Swaps in a minibinder for 6-carboxy-5,6,7,8-tetrahydropterin synthase

The target is a bacterial 6-carboxy-5,6,7,8-tetrahydropterin synthase.

Target sequence: MDIYKIFTIEAARSLPNLPDDHPCKNIHGHSFKIIITASGDIQKNTGFVMDFEDLNQAFHPIHQLLDHSYLNDIEGLENPSSEILCVWIWKKLSKTIPTLKQIEIKETDLTGCIYKGD

Starting binder sequence: GEEERRREERKLVISLYVWITEKYGMEVMKNGNRVFEIIKELADVFLDAEDPYELLEEVLRERGLI

Folding the sequences together gives this model.
């Protein structure tokens, strides 16, 4: 059974490896939705797959680092596409959430990136 | 103190920039580096403003950036 939570950050970024005439090479800002999905069996004692408060605590240091930041200043995010941000978050969260199933990042309501680990 | 104020200024810079980028899109993004620098340079002014979002729009219009 899957459970998920949506986190929101506001951040600025640039994509420095794009051509000079590409608008995303300039600094731009987004409200990002970050959807963290964990999967497992319903625990007999609690009735939970995972306590959402444990999910909050695991994501909190990542949220503190990303929220209201210029992403390019963060180690490992020097070229912070939504795809690279997904992989970067996965690497940090998979160490603390063994049941982590997927990360989805939406920079608009119409587009998103889904990463399920490797 | 002064460290707290500088931290609040940096957060406001991001809030203003995300808001103006989402509202104006390509009008802002085509000059995104310049707009971002203006917000950073005036961060202390925006922090003390009654409505920093309205003030940002006024500043950018005066400079022909929106």

Every structure and every effect on binding described here comes from computation, and none has been measured in an experiment.

1. What does I39L do to the starting design? Ile39, in the binder's second helix, has no steady contact with the target. Result: The mutant is about level by the score, so the starting sequence remains the working design. Leu39 makes no steady contact either, which probably explains the indifference. Elsewhere, binder Thr21 gains a hydrogen bond to the backbone of target Gly29, with no evident benefit.

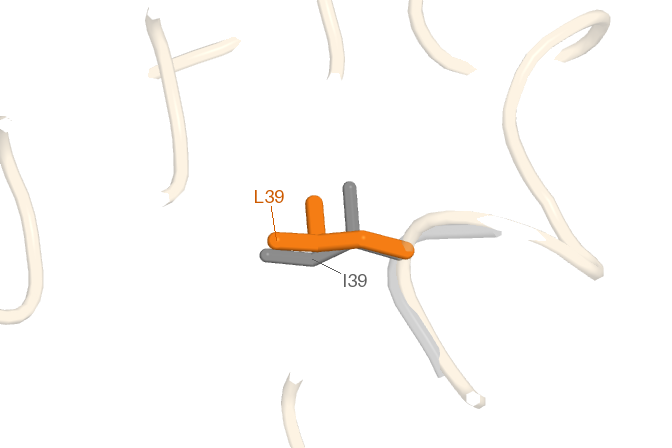
The I39L site, with no target residue near enough to draw; close-ups show the old side chain in gray, the new one in orange and target residues in blue. The close-ups each come from a single predicted structure, whose polar contacts are dashed; the text follows the consensus of the predictions, so the two can differ.

2. How does V18Y fare? Val18, in the binder's first helix, packs against the target's strand residues Glu10, Ala11, Gly29 and His30. Result: The swap is predicted to weaken binding greatly and is dropped. The mutant cannot be placed on the target with confidence. A tyrosine ring is probably too large for the space that valine fills.

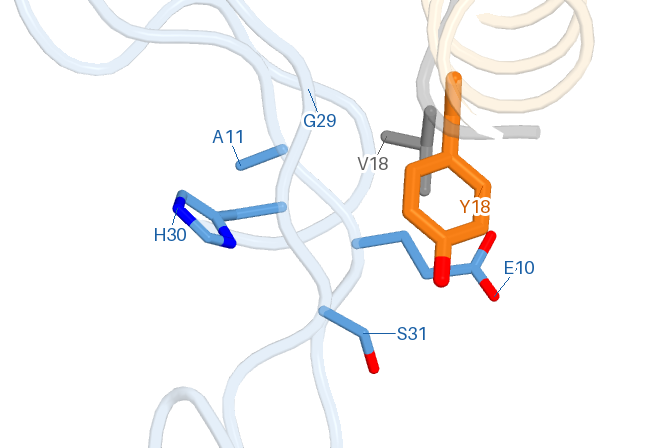
V18Y with target Glu10, Ala11, Gly29, His30 and Ser31.

3. What follows from K11R/M26Y? Lys11, in the binder's first helix, lies against target His68, while Met26, in the second, rests on target Pro23. Result: The mutant outperforms in silico and becomes the working design. Arg11 keeps the His68 packing and adds a hydrogen bond to it, along with a salt bridge to target Asp67. Tyr26 still covers Pro23. Arginine's broad, charged tip can engage two neighbours at once, and aromatic rings sit well on proline, so either swap or both could account for the gain.

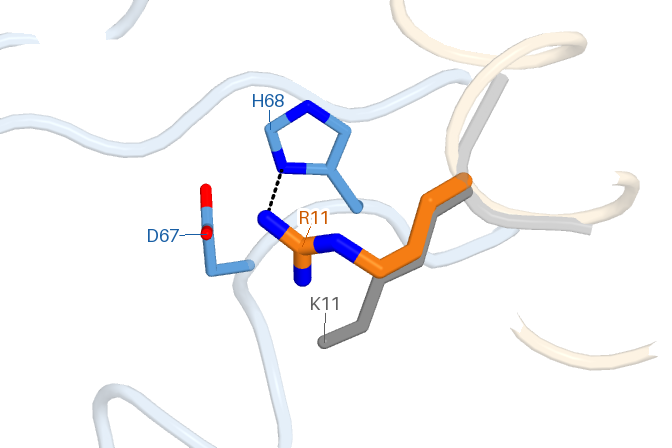
K11R with target Asp67 and His68.

4. What is the effect of E22R? The binder's Glu22, in the first helix, hydrogen-bonds to target Ser31, including its backbone. Result: The modelled interaction gets weaker, and Glu22 stays. Arg22 forms a salt bridge with target Glu10 and keeps one bond to Ser31, but loses the one to the backbone. Binder Phe36 gains target Ala12, while Val18 and Thr21 lose target Ala11 and His28, respectively. The new charge pair apparently does not repay these losses.

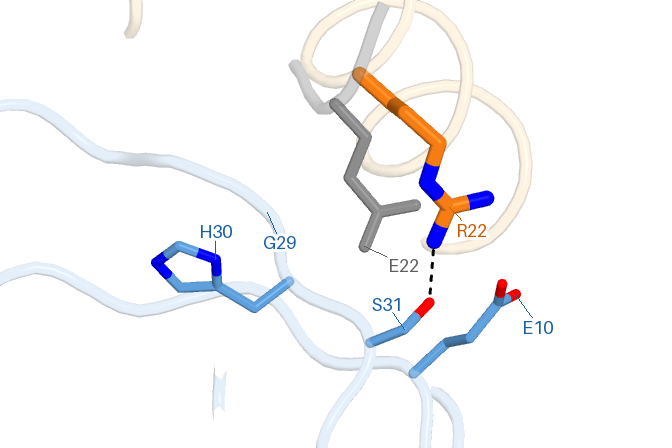
E22R with target Glu10, Gly29, His30 and Ser31.

5. What happens with I14R/N31S? Ile14, in the binder's first helix, packs against target Ala11, His68 and Ser69, whereas Asn31, in the second, only grazes target Asn26. Result: This mutant is far inferior by the score, and neither swap is kept. No reliable bound arrangement emerges. A long, charged arginine in a spot packed by isoleucine is the likelier cause, though the pair does not separate the two effects.

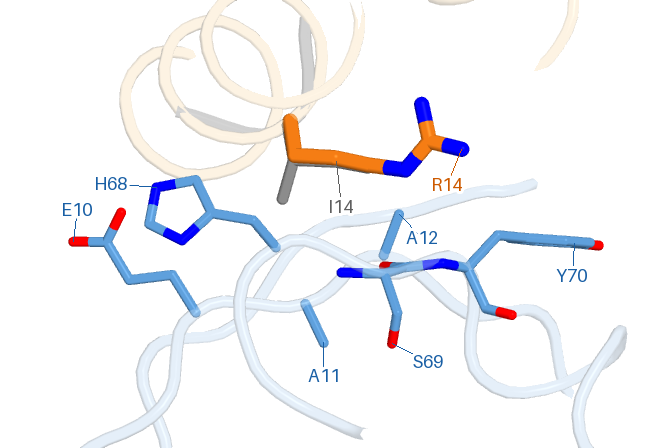
I14R with target Glu10, Ala11, Ala12, His68, Ser69 and Tyr70.

6. Does F36Y make a difference? Phe36, in the binder's second helix, leans on Ile27 in a target loop. Result: Predicted binding is essentially unchanged, and the working design keeps Phe36. Tyr36 packs against the same isoleucine. The ring seems to do the work, since the added hydroxyl finds no partner on the target.

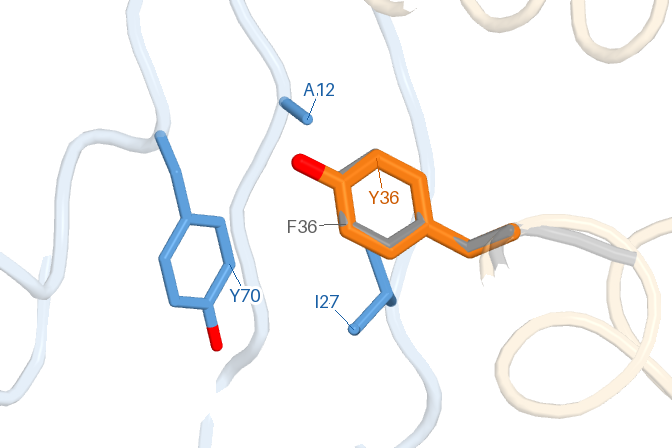
F36Y with target Ala12, Ile27 and Tyr70.

7. How does V18R compare with the working design? The binder's Val18 sits against the target strands around Glu10, Gly29 and His30. Result: The mutant is expected to be a much weaker binder and is set aside. As with tyrosine, the model finds no convincing way to seat it. Arginine might in principle pair with Glu10, but both replacements are much larger than valine, which points to a lack of room.

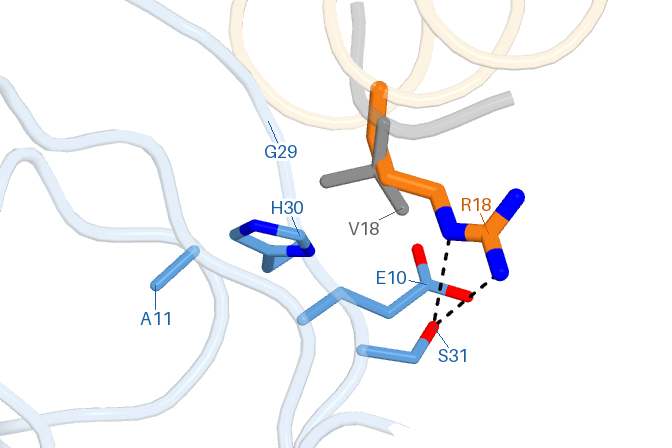
V18R with target Glu10, Ala11, Gly29, His30 and Ser31.

8. What comes of T21N? Thr21, in the binder's first helix, packs against target His28 and Gly29. Result: The swap is predicted to strengthen binding and joins the working design. Asn21 stays on His28 and hydrogen-bonds to the Gly29 backbone. Binder Tyr17 also reaches Gly29, while binder Asn33 loses its packing on target Asn26. The new bond may help, as glycine leaves its backbone accessible, but a similar bond appeared in mutant 1 without a gain.

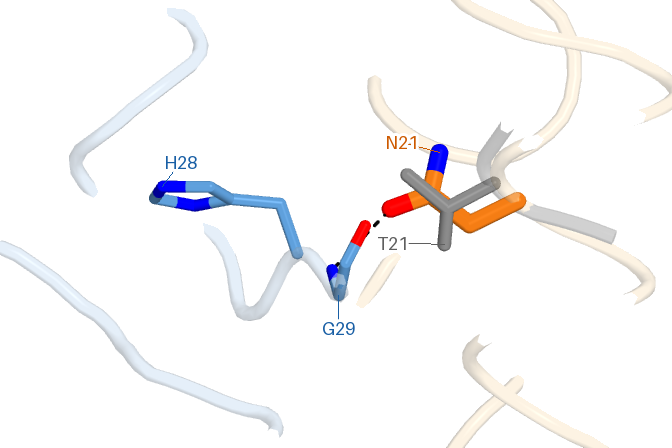
T21N with target His28 and Gly29.

9. Where does Y26R lead? The binder's Tyr26 has a single target partner, Pro23, in a helix. Result: The mutant underperforms badly in silico, so Tyr26 is retained. Arg26 holds no steady contact with the target. Methionine and tyrosine both cover the proline, suggesting that this spot wants a nonpolar surface that a flexible, charged side chain supplies poorly.

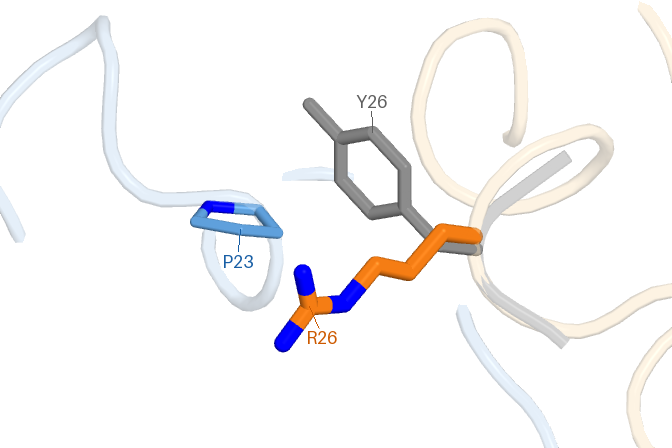
Y26R with target Pro23.

10. What does I14S do? The binder's Ile14 spans target Ala11, in a strand, and His68 and Ser69, in a loop. Result: The modelled interaction gets much weaker, and the swap is discarded. The binder's position on the target becomes uncertain. Serine is small and polar and probably leaves the site unfilled. Together with the arginine in mutant 5, this suggests a need for hydrophobic bulk at position 14.

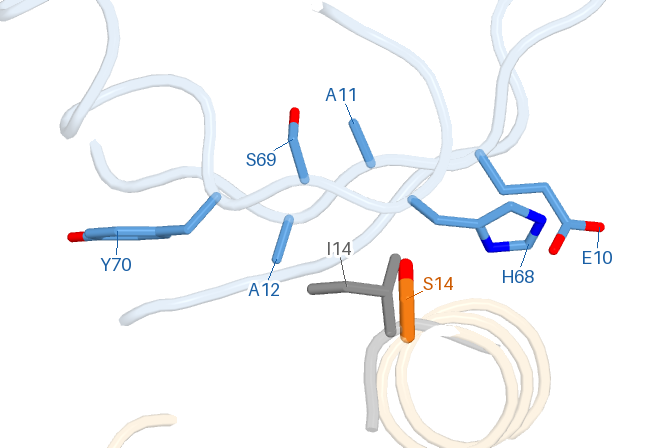
I14S with target Glu10, Ala11, Ala12, His68, Ser69 and Tyr70.

11. How does R11I/N33R turn out? The binder's Arg11 bonds to target Asp67 and His68, and its Asn33, in the second helix, packs against target Ile27 and hydrogen-bonds to that residue's backbone. Result: The pair is predicted to weaken binding sharply and is not carried forward. Ile11 still touches His68 and Arg33 still touches Ile27, but the polar bonds at both sites vanish. Binder Val18, Asn21 and Lys30 also lose contacts, with target His30, His28 and Asn26 in turn. Packing alone seems a poor substitute for those bonds, though each swap's share is unknown.

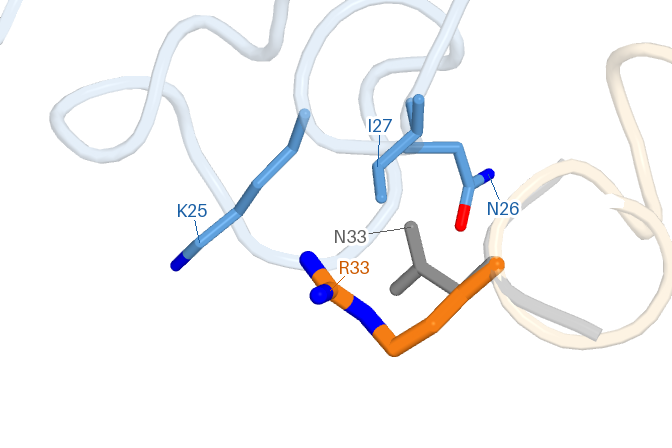
N33R with target Lys25, Asn26 and Ile27.

12. What is the outcome of Y17M? Tyr17, in the binder's first helix, packs against target Ile27, His28 and Gly29 and hydrogen-bonds to the Ile27 backbone. Result: The mutant is superior by the score and takes over as the working design. Met17 keeps the packing on Ile27 and His28 but gives up Gly29 and the hydrogen bond. Meanwhile, binder Asn21 settles onto target Gly29 and binder Asn33 onto target Asn26. A slimmer, more flexible side chain may let its neighbours fit more closely.

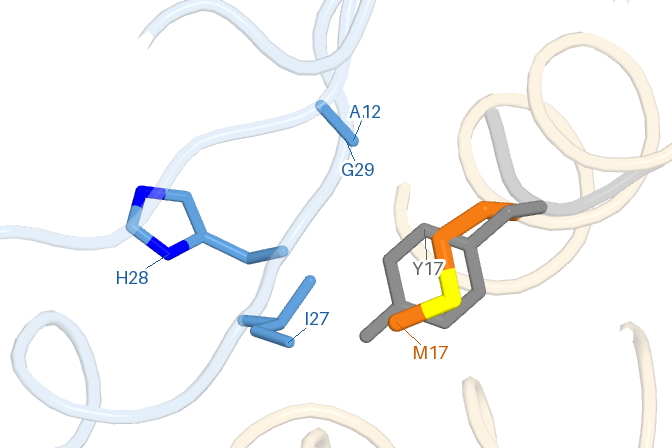
Y17M with target Ala12, Ile27, His28 and Gly29.

13. What happens with G32N/F36N? In the binder's second helix, Gly32 just brushes target Asn26 and Ile27, and Phe36 rests on Ile27. Result: A much weaker binder is expected, and both swaps are dropped. Asn32 packs against target Asn26 and hydrogen-bonds to it and to the Pro23 backbone. Asn36 bonds to the Ile27 backbone, and binder Asn33 gains a bond to Asn26. However, the ring on Ile27 is gone, binder Met17 loses target His28, and Asn21 loses its packing on His28 and Gly29. Extra hydrogen bonds, which must displace water, apparently cannot offset this lost packing.

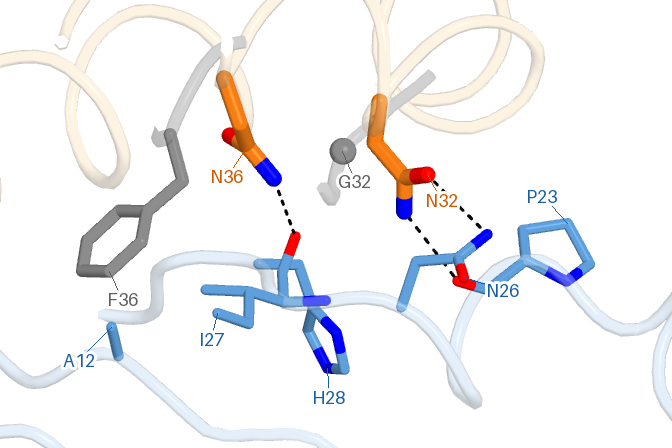
G32N/F36N with target Ala12, Pro23, Asn26, Ile27 and His28.

14. How does R11K/V18I fare? The binder's Arg11 engages target Asp67 and His68, while its Val18 now touches target Glu10, Gly29 and His30. Result: The mutant falls far below the working design by the score and is rejected. Lys11 packs against His68 without the salt bridge or hydrogen bond. Ile18 gains target Ala11 but loses His30. Binder Asn21 also loses its Gly29 packing, and Glu22 one bond to target Ser31. Lost bonds at position 11 and crowding at 18 could both contribute.

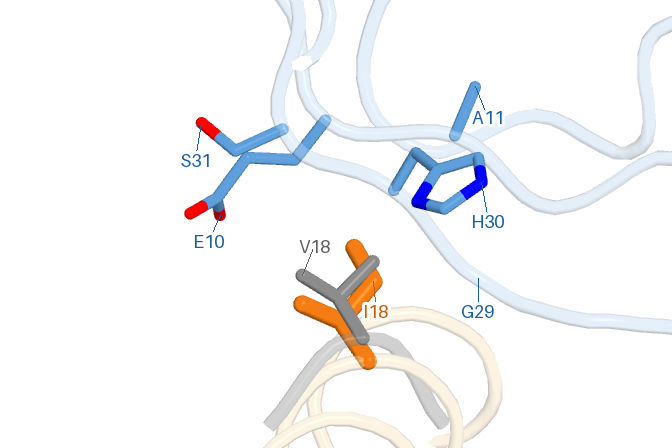
V18I with target Glu10, Ala11, Gly29, His30 and Ser31.

15. What does G32Q do? The binder's Gly32, having no side chain, makes only glancing contact with target Asn26 and Ile27. Result: The modelled interaction weakens greatly, so Gly32 stays. Gln32 reaches target His28, and binder Asn33 gains a bond to Asn26. But binder Asn21 loses its packing on His28 and Gly29, and Tyr26 comes off target Pro23. Asn21 suffered the same loss in mutant 13, suggesting that a side chain at position 32 props the surfaces apart.

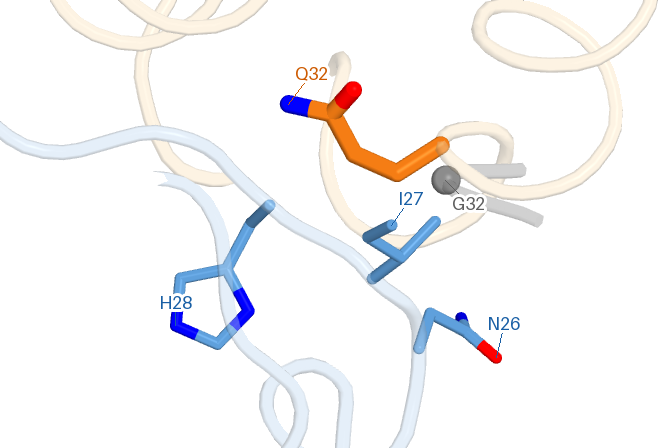
G32Q with target Asn26, Ile27 and His28.

16. What is the effect of N21T, a return to the starting residue? The binder's Asn21 packs against target His28 and Gly29 and hydrogen-bonds to the Gly29 backbone. Result: The mutant outperforms the working design in silico and replaces it. Thr21 keeps all these contacts, including the bond it lacked just before mutant 8, and binder Val18 regains target Ala11. The contacts do not fully explain the reversal. Position 17, one helical turn away, has since changed from tyrosine to methionine, so the preference at 21 may depend on that neighbour.

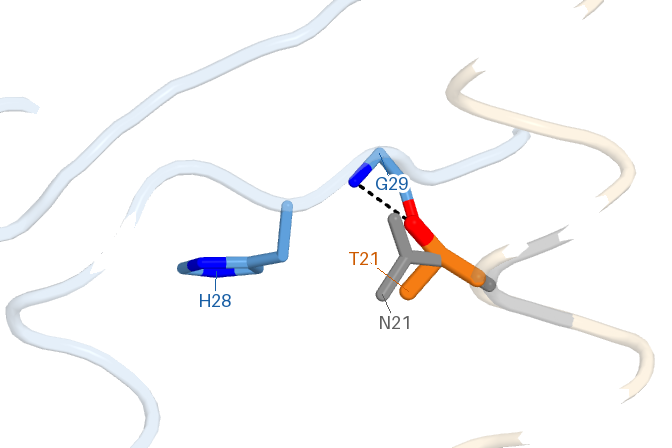
N21T with target His28 and Gly29.

Mutant 16 is the best design overall. It differs from the start by K11R/Y17M/M26Y, has a confidently modelled interface and is expected to be a much stronger binder.

Final binder sequence: GEEERRREERRLVISLMVWITEKYGYEVMKNGNRVFEIIKELADVFLDAEDPYELLEEVLRERGLI

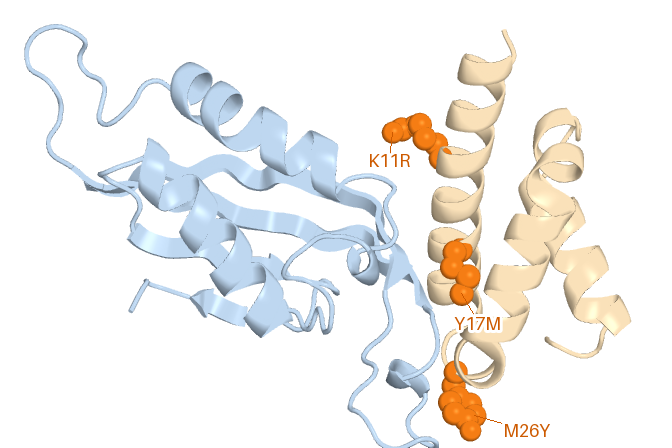
The whole final complex, with the target in pale blue, the binder in pale orange and the side chains that differ from the start as orange spheres.

On the binder's first helix, the predictions favor hydrophobic Ile14 against target Ala11, His68 and Ser69, and compact Val18 against Glu10, Ala11, Gly29 and His30. Flexible Met17 suits target Ile27 and His28, and beside it Thr21 supplies a small polar group for the Gly29 backbone. Polar bonds flank this packing: Arg11 to target Asp67 and His68, Ser15 to His68, and Glu22 to Ser31.

On the second helix, they favor a nonpolar surface such as Tyr26 over target Pro23, glycine at 32, Asn33 bonded to the Ile27 backbone, and either phenylalanine or tyrosine at 36. Binder Met29 adds packing on target Pro23, Cys24 and His28, and its backbone and that of Lys30 bond to Asn26, though neither position was varied.

The predictions argue against large side chains at 18, polar ones at 14, arginine at 22 or 26, and added bulk at 32. Replacing Arg11 also looks risky, although it was only tried alongside other swaps. Above all, they disfavor gaining a salt bridge or hydrogen bond at the expense of the close fit along target Ile27, His28 and Gly29.